Student: A loop methionine, flanked by aromatic and charged residues, stands out at this site on Ficolin-1-like from Diabrotica virgifera virgifera. How does the starting nanobody meet it?

Target: MQTRGGGWTVVQRRIDGSVDFYRDRREYKFGFGDLNGEHWLGLENLYHLTAFKDNQLLVELVDKDGIIAYALYNSFAIGSELEDYYLNTLKGYSGDAGDSLTYHLGQKFTTKDLDLDQYSGNCAELELGAWWYNACYQSNLNGKFRNMFRTEAYSDKGINWFSFRNDKYFLSQTRMLVRPKF

Starting binder: QVQLVESGGGSVQAGGSLRLSCAASGQTSSIVYMGWFRQAPGKEREGVAALNTRTGTTYYADSVKGRFTVSLDNAKNTVYLQMNSLKPEDTALYYCAAEVSDDDYDENTPPWKYWGQGTQVTVSA

A model of the two together, with the target as the first chain:
Amino acid sequence: MQTRGGGWTVVQRRIDGSVDFYRDRREYKFGFGDLNGEHWLGLENLYHLTAFKDNQLLVELVDKDGIIAYALYNSFAIGSELEDYYLNTLKGYSGDAGDSLTYHLGQKFTTKDLDLDQYSGNCAELELGAWWYNACYQSNLNGKFRNMFRTEAYSDKGINWFSFRNDKYFLSQTRMLVRPKF
Amino acid sequence: QVQLVESGGGSVQAGGSLRLSCAASGQTSSIVYMGWFRQAPGKEREGVAALNTRTGTTYYADSVKGRFTVSLDNAKNTVYLQMNSLKPEDTALYYCAAEVSDDDYDENTPPWKYWGQGTQVTVSA
């Protein structure tokens, strides 16, 4: 991946809705999807990438009009499985997408079958995704991809980043990328 | 302010091919998605294929993936649906639809704002 220089590892990619992201804890731990398409790398792999070397996180967002925005975090890490893969480190925000991830700093990773958020119900069930939910989110990049053939007004949960668009929008593409900071 | 006109429908035997066309006119620069829907008698309308006109990304219903291909001719503002390996289950009235740019999301505004009149596809066993 050559966005903002080379050496990026893809953690997450949404393109066309070909892969279901409403998955359980085991699948989020080990990863799923197609490496040449939509996929999630896996929390265990992400932990090992970020735990022992300082890493940048680059979030790339594309709206339905094809407008691209970026959020870059100069320092990013998650905790181990025993720490519930919590969002450990998030520092040095820059970019034009706005910061919709710092709200989640310190939160554990919640899935539909393991509720670790700050809300009385399960945010993953409510928002049809998996994330470092609080109560619940300012970003939901693992949310449900738009049903392209739905003809009623938008009422489903979606893939969003509040500061770039709002929490009712369906971003058309996303990528999450990490790279060692050196 | 967008008009859509389908063509290319007809009758074909199972295993055959047809190519549908949908020509867009009017305020076509506002279009961000073009797509195909179909409705068989007594059934609900369903999505078939769609294309983002800005990014080129294509979308397919599972029932047609691998058999149908959606494409766009930007110069003619025309979207095509190439239908191969047709089955009797593909018999339906096929509609072209378009979704336009919306700078502010409004959950009360339906997607797929503009629709054509439809073109009939009949696949015999």
């Amino acid at each position: 991946m050559q966005t903002r220089g080379g050496g990026w590892t893809v953690v997450q990619r949404r393109i066309d809705g070909s892969v279901d992201f409403y998955r359980d804890r085991r699948e989020y731990k080990f990863g799923f999807g197609d490496l040449n398409g939509e996929h999630w790398l896996g929390l265990e792999n992400l932990y090992h990438l970020t735990a022992f070397k300082d890493n940048q996180l680059l979030v790339e967002l594309v709206d339905k009009d094809g407008i691209i925005a970026y959020a870059l975090y100069n320092s990013f890490a998650i905790g181990s499985e025993l720490e519930d893969y919590y969002l450990n480190t998030l520092k040095g925000y820059s970019g034009d997408a706005g910061d919709s991830l710092t709200y989640h700093l310190g939160q554990k990773f919640t899935t539909k079958d393991l509720d670790l958020d700050q809300y009385s119900g399960n945010c993953a069930e409510l928002e049809l995704g998996a994330w470092w939910y609080n109560a619940c989110y300012q970003s939901n990049l693992n949310g449900k991809f738009r049903n392209m053939f739905r003809t009623e007004a938008y009422s489903d949960k979606g893939i969003n980043w509040f500061s770039f668009r709002n929490d009712k929008y369906f971003l058309s593409q996303t990528r999450m990328l990490v790279r060692p900071k050196f | 302010q967008v008009q859509l006109v389908e063509s290319g429908g007809g009758s074909v035997q199972a295993g055959g091919s047809l190519r549908l066309s949908c020509a867009a006119s009017g305020q076509t620069s506002s279009i961000v998605y073009m797509g195909w829907f179909r409705q068989a008698p007594g059934k609900e309308r369903e999505g078939v294929a769609a294309l983002n006109t800005r990014t080129g990304t294509t979308y397919y219903a599972d029932s047609v993936k691998g058999r149908f291909t959606v494409s766009l001719d930007n110069a003619k503002n025309t979207v095509y649906l190439q239908m191969n390996s047709l089955k009797p289950e593909d018999t339906a009235l096929y509609y072209c639809a378009a979704e336009v740019s919306d700078d502010d999301y409004d959950e009360n505004t339906p997607p797929w704002k503009y629709w054509g009149q439809g073109t009939q596809v009949t696949v015999s066993a």

Tutor: The target's Met148 lies against binder Tyr33, Tyr59 and Trp112, one from each CDR loop. Nearby, binder Glu99 and Arg54 form salt bridges. Numbering is sequential along each chain, not an antibody scheme. All structures here are modeled, and the binding effects are estimates untested by experiment. Each design alters the template, the best binder so far.

Student: What comes of arginine in place of Tyr33, tryptophan in place of Asp102 and tyrosine in place of Thr109?

Tutor: Tyr33 rests on target Lys64 and Met148; the other two make only glancing contact. Predicted affinity falls sharply. Arg33 hydrogen-bonds to Lys64's backbone but leaves Met148, and binder Glu99 loses its bridge to target Arg146. These losses may outweigh Trp102's new packing against target Arg165 and Tyr169.

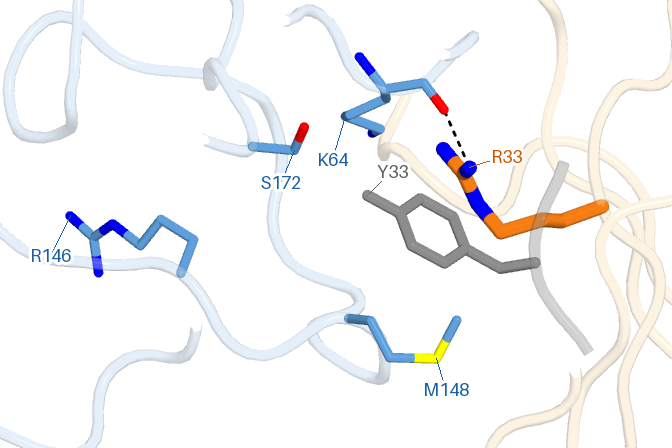
Arginine (orange) in place of Tyr33 (gray), with target Lys64, Arg146 and Met148 (blue). Each close-up shows one of several predicted models, with close polar atoms joined by dashes; the discussion ignores those that don't recur across predictions.

Student: And isoleucine in place of Thr57, with glutamine in place of Tyr59?

Tutor: In CDR2, Thr57 hydrogen-bonds to target Gln173, while Tyr59 covers target Asp16, Phe145 and Met148. This design ranks worse. Ile57 reaches Asp16 and Met148, and Gln59 bonds to target Asn147 and Met148's backbone, but neither meets Phe145. The ring may be missed.

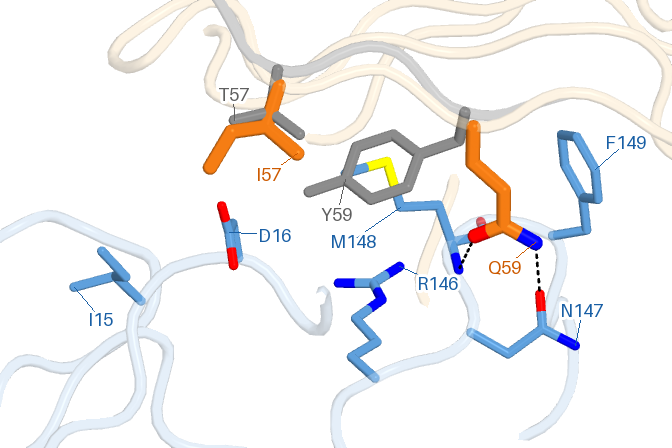
Glutamine in place of Tyr59 and isoleucine in place of Thr57, near target Asp16 and Met148, with the old binder overlaid on the new pose.

Student: What about alanine in place of Val32, tyrosine in place of Val100 and aspartate in place of Glu107?

Tutor: Val32 sits against target Lys64 and Asp65, Val100 grazes Lys64, and Glu107 pairs backbones with target Tyr154. The result is a much poorer predicted binder. Asp107 forms a salt bridge with target Lys168, but the pose shifts and neither Ala32 nor Tyr100 holds a contact. Losing valine's packing plausibly contributes.

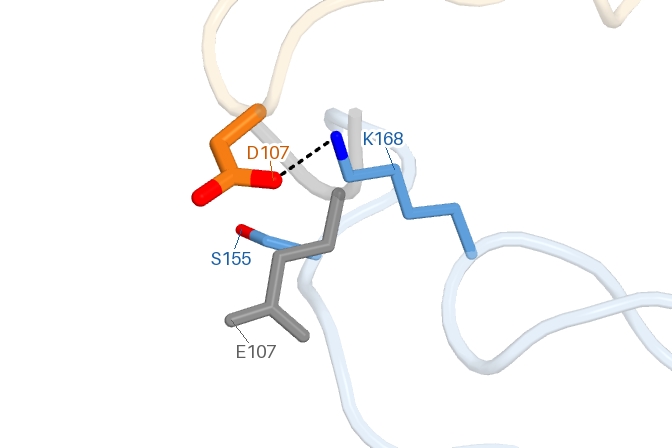
Aspartate in place of Glu107, near target Ser155 and Lys168, with the old binder overlaid on the new pose.

Student: Suppose there is tryptophan in place of both Val32 and Glu107?

Tutor: Those again are the partners of target Lys64, Asp65 and Tyr154. The design scores far below the template. No reliable binding arrangement emerges, so crowding by the large rings is only a guess.

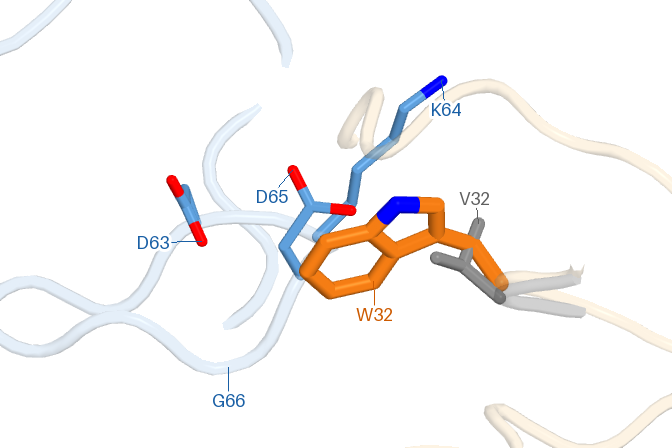
Tryptophan in place of Val32, overlaid on the template's pose near target Lys64 and Asp65.

Student: How about serine in place of Thr55 and isoleucine in place of Tyr59?

Tutor: Thr55 skims target Gly66 and Gln173; Tyr59 spans target Asp16, Phe145 and Met148. Predicted affinity is lower. Ile59 contacts target Met148 and Phe149, perhaps lacking the reach for Asp16 and Phe145, and binder Arg54 loses some contact with target Asp65.

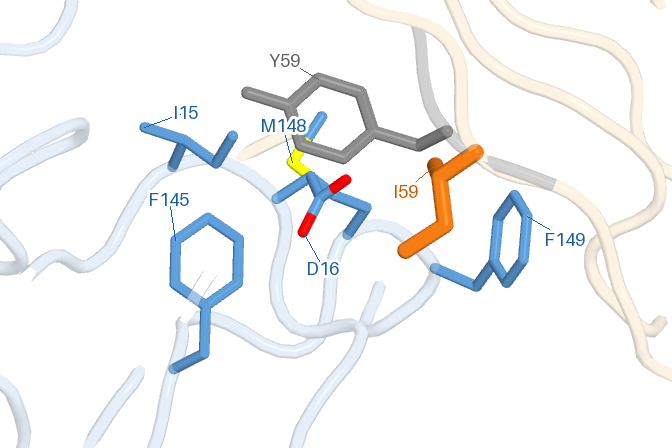
Isoleucine in place of Tyr59, with target Asp16, Phe145, Met148 and Phe149.

Student: What of leucine in place of Glu99 and lysine in place of Ser101?

Tutor: In CDR3, Glu99 bridges target Lys64 and Arg146, and Ser101 hydrogen-bonds to target Asp65. Predicted affinity falls steeply. The binder's placement becomes uncertain, but removing a negative charge and adding a positive one near two basic residues is probably unfavorable.

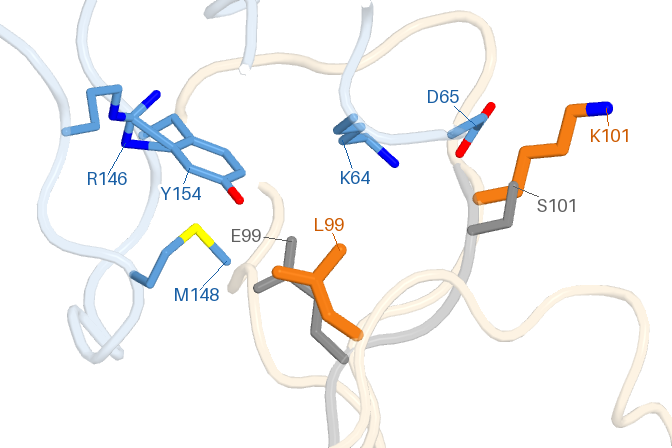
Leucine in place of Glu99 and lysine in place of Ser101, with target Lys64, Asp65 and Arg146.

Student: And serine in place of both Glu107 and Pro110?

Tutor: Glu107 has its backbone bond to target Tyr154, while Pro110 brushes target Thr151 through Ala153. Predicted affinity rises, and this becomes the template. Ser107 bonds to the backbones of target Lys168 and Phe170 and nestles against Tyr169, while binder Asn108 takes over the Tyr154 bond. A smaller side chain and a freer backbone may let CDR3 settle, though neither substitution is isolated.

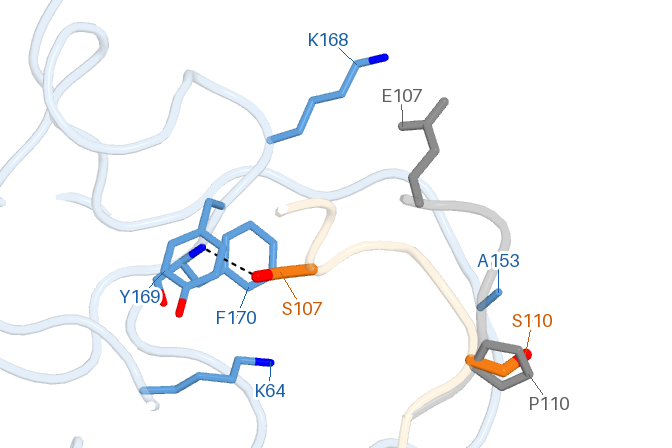
Serine in place of Glu107 and Pro110, near target Ala153, Lys168, Tyr169 and Phe170, with the old binder overlaid on the new pose.

Student: What follows from proline in place of Tyr33 and aspartate in place of Asn108?

Tutor: Tyr33 contacts target Lys64 and Met148; Asn108 lies along target Tyr154 through Asp156. This design ranks far worse. Both new residues hardly reach the target, and binder Ser107 loses contacts too. Proline may distort CDR1, and aspartate may be repelled by Asp156.

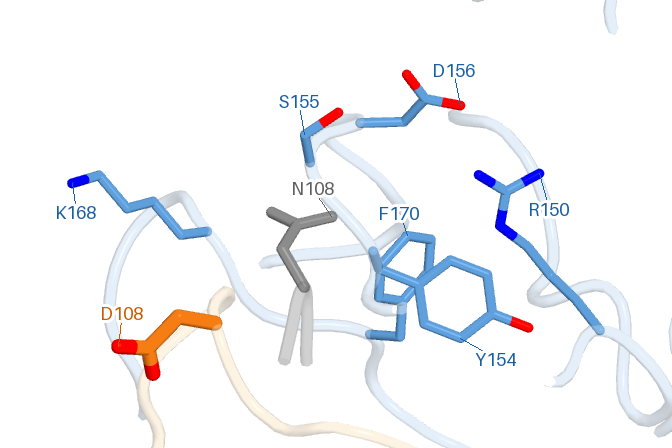
Aspartate in place of Asn108, with target Tyr154, Ser155 and Asp156.

Student: Consider phenylalanine in place of Tyr33, leucine in place of Asn52 and asparagine in place of Ser101.

Tutor: Tyr33 leans on target Lys64, Asn52 bonds to that lysine's backbone, and Ser101 bonds to target Asp65. Predicted affinity is much lower. Phe33 retains only target Met148, Leu52 has no lasting partner, and Asn101 touches Asp65 without the bond. That charged patch seems to favor polar partners.

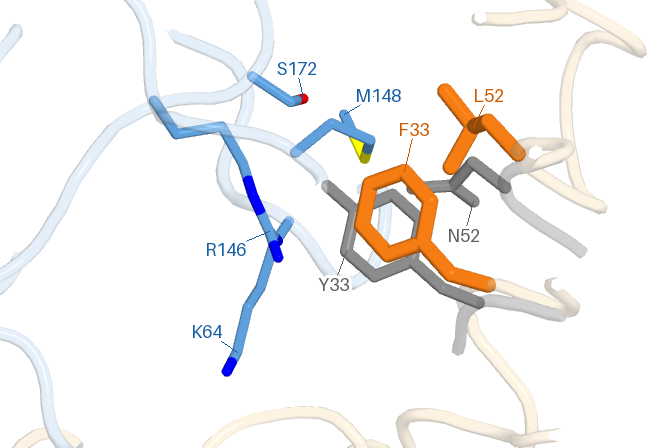
Phenylalanine in place of Tyr33 and leucine in place of Asn52, with target Lys64 and Met148.

Student: What about phenylalanine in place of Tyr105 and glycine in place of Ser110?

Tutor: Tyr105 lies against target Arg165 and Tyr169, and Ser110 grazes target Ala153. The design scores below the template. Phe105 preserves tyrosine's contacts, but binder Asn108 loses its bonds to target Tyr154 and Asp156. Glycine may loosen the loop, although the missing hydroxyl could also matter.

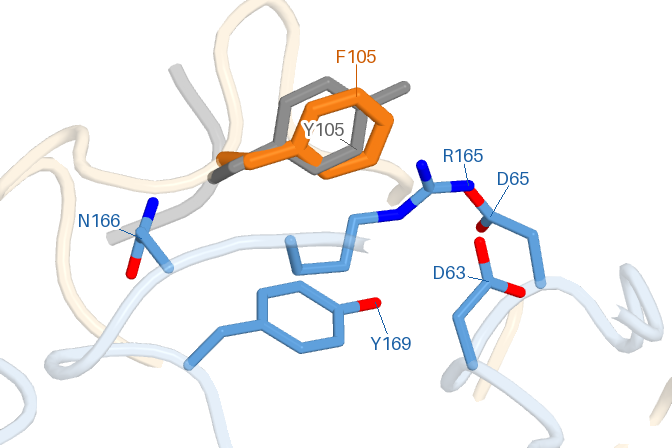
Phenylalanine in place of Tyr105, with target Arg165, Asn166 and Tyr169.

Student: And alanine in place of Asp104, with leucine in place of Trp112?

Tutor: Asp104 lightly touches target Asn166; Trp112 bonds to target Met148's backbone and rests on Thr151. This is a far poorer predicted binder, with no dependable pose. Leucine lacks tryptophan's broad ring and side-chain hydrogen-bond donor, a plausible cause.

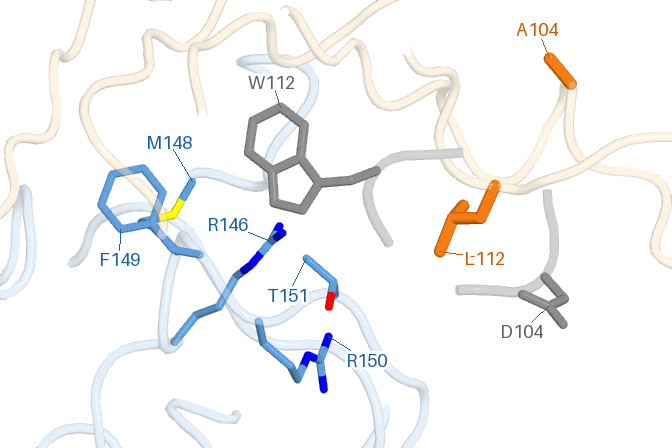
Leucine in place of Trp112 and alanine in place of Asp104, overlaid on the template's pose with target Met148 and Thr151.

Student: How do lysine in place of Tyr59, tryptophan in place of Asp106 and histidine in place of Ser107 fare?

Tutor: Tyr59 covers target Asp16, Phe145 and Met148, Asp106 meets target Lys168, and Ser107 follows Lys168 through Phe170. Predicted affinity falls a long way. Lys59 gives up Asp16 and Phe145, while Trp106 and His107 merely skim the Lys168 loop, possibly too bulky together to fit closely.

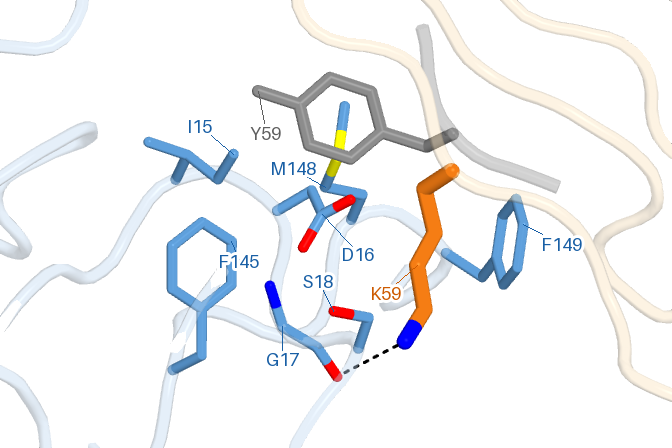
Lysine in place of Tyr59, with target Asp16, Phe145, Met148 and Phe149.

Student: Take phenylalanine in place of Ile31, serine in place of Tyr105 and valine in place of Pro111.

Tutor: Ile31 has no stable contact, Tyr105 engages target Arg165, Asn166 and Tyr169, and Pro111 sits on target Thr151. The design ranks much worse. Phe31 and Ser105 find no steady partner, and Val111 moves to target Ala153. Lost aromatic packing and a less rigid CDR3 could both contribute.

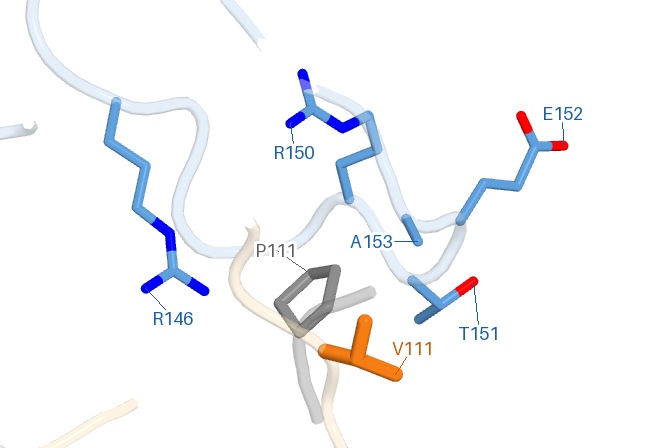
Valine in place of Pro111, with target Thr151, Glu152 and Ala153.

Student: What comes of serine in place of Asn52, tryptophan in place of Tyr59 and histidine in place of Asp106?

Tutor: Asn52 bonds to target Lys64's backbone, Tyr59 spans target Asp16, Phe145 and Met148, and Asp106 touches target Lys168. Predicted affinity is higher, making this the template. Trp59 keeps tyrosine's partners and adds a bond to Asp16's backbone; His106 stays on Lys168, and Ser52 has no steady contact. The larger ring may explain the gain, but the substitutions come together.

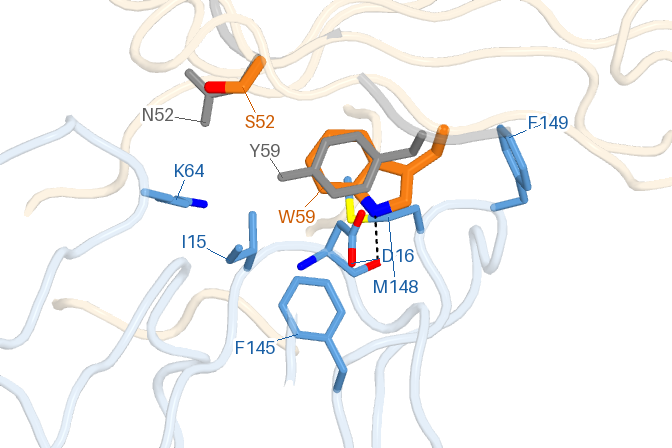
Tryptophan in place of Tyr59 and serine in place of Asn52, with target Asp16, Lys64, Phe145 and Met148.

Student: And glycine in place of both Tyr105 and Ser107, with valine in place of Trp112?

Tutor: Tyr105 and Ser107 share target Tyr169, while Trp112 contacts target Met148 and Thr151. This scores far below the template. No trustworthy pose results, probably because two rings vanish while CDR3 becomes more flexible.

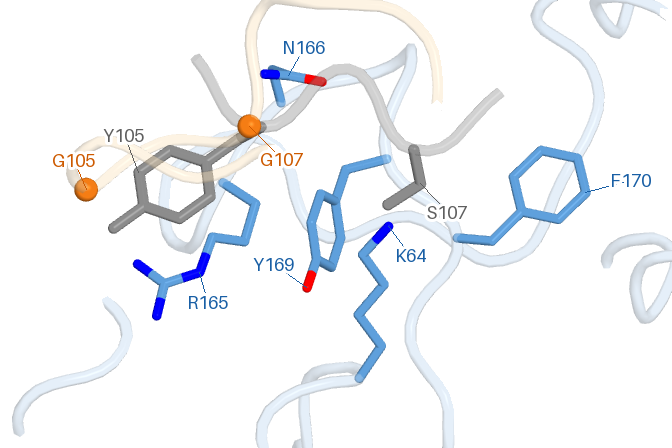
Glycine in place of Ser107 and Tyr105, overlaid on the template's pose near target Arg165, Tyr169 and Phe170.

Student: Which design is best overall?

Tutor: The one carrying Ser52, Trp59, His106, Ser107 and Ser110. It is a far better predicted binder than the start, with a confidently modeled interface.

Final binder: QVQLVESGGGSVQAGGSLRLSCAASGQTSSIVYMGWFRQAPGKEREGVAALSTRTGTTWYADSVKGRFTVSLDNAKNTVYLQMNSLKPEDTALYYCAAEVSDDDYHSNTSPWKYWGQGTQVTVSA

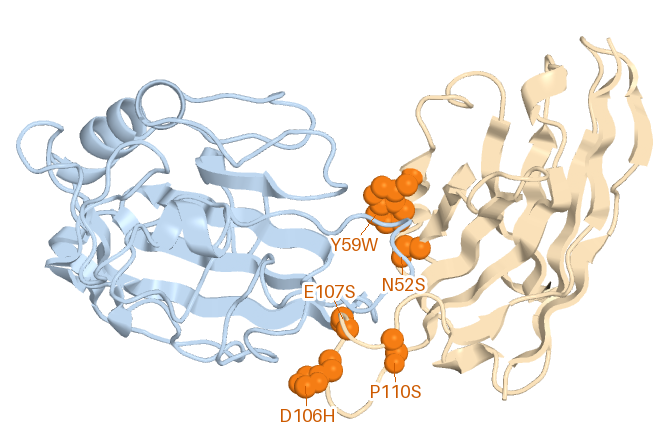
The final complex, with the target pale blue, the binder pale orange and side chains that differ from the start as orange spheres.

Student: So what does this target want from a binder?

Tutor: The predictions favor aromatics that can donate hydrogen bonds around target Met148: binder Tyr33, Trp59 and Trp112. They favor keeping complementary charges, with binder Glu99 facing target Lys64 and Arg146, and compact Val32 nearby. Binder Arg54 pairs with target Asp65, though it is never varied. In CDR3, they favor Tyr105 and a small serine at 107 against target Tyr169, Asn108 along target Tyr154, and Pro111 on target Thr151.

They disfavor nonaromatic residues at binder positions 33, 59, 105 and 112, bulk at 32 or 107, glycines at 105, 107 or 110, and loss of the acid at 99. Because every design combines substitutions, each single-position preference remains an inference.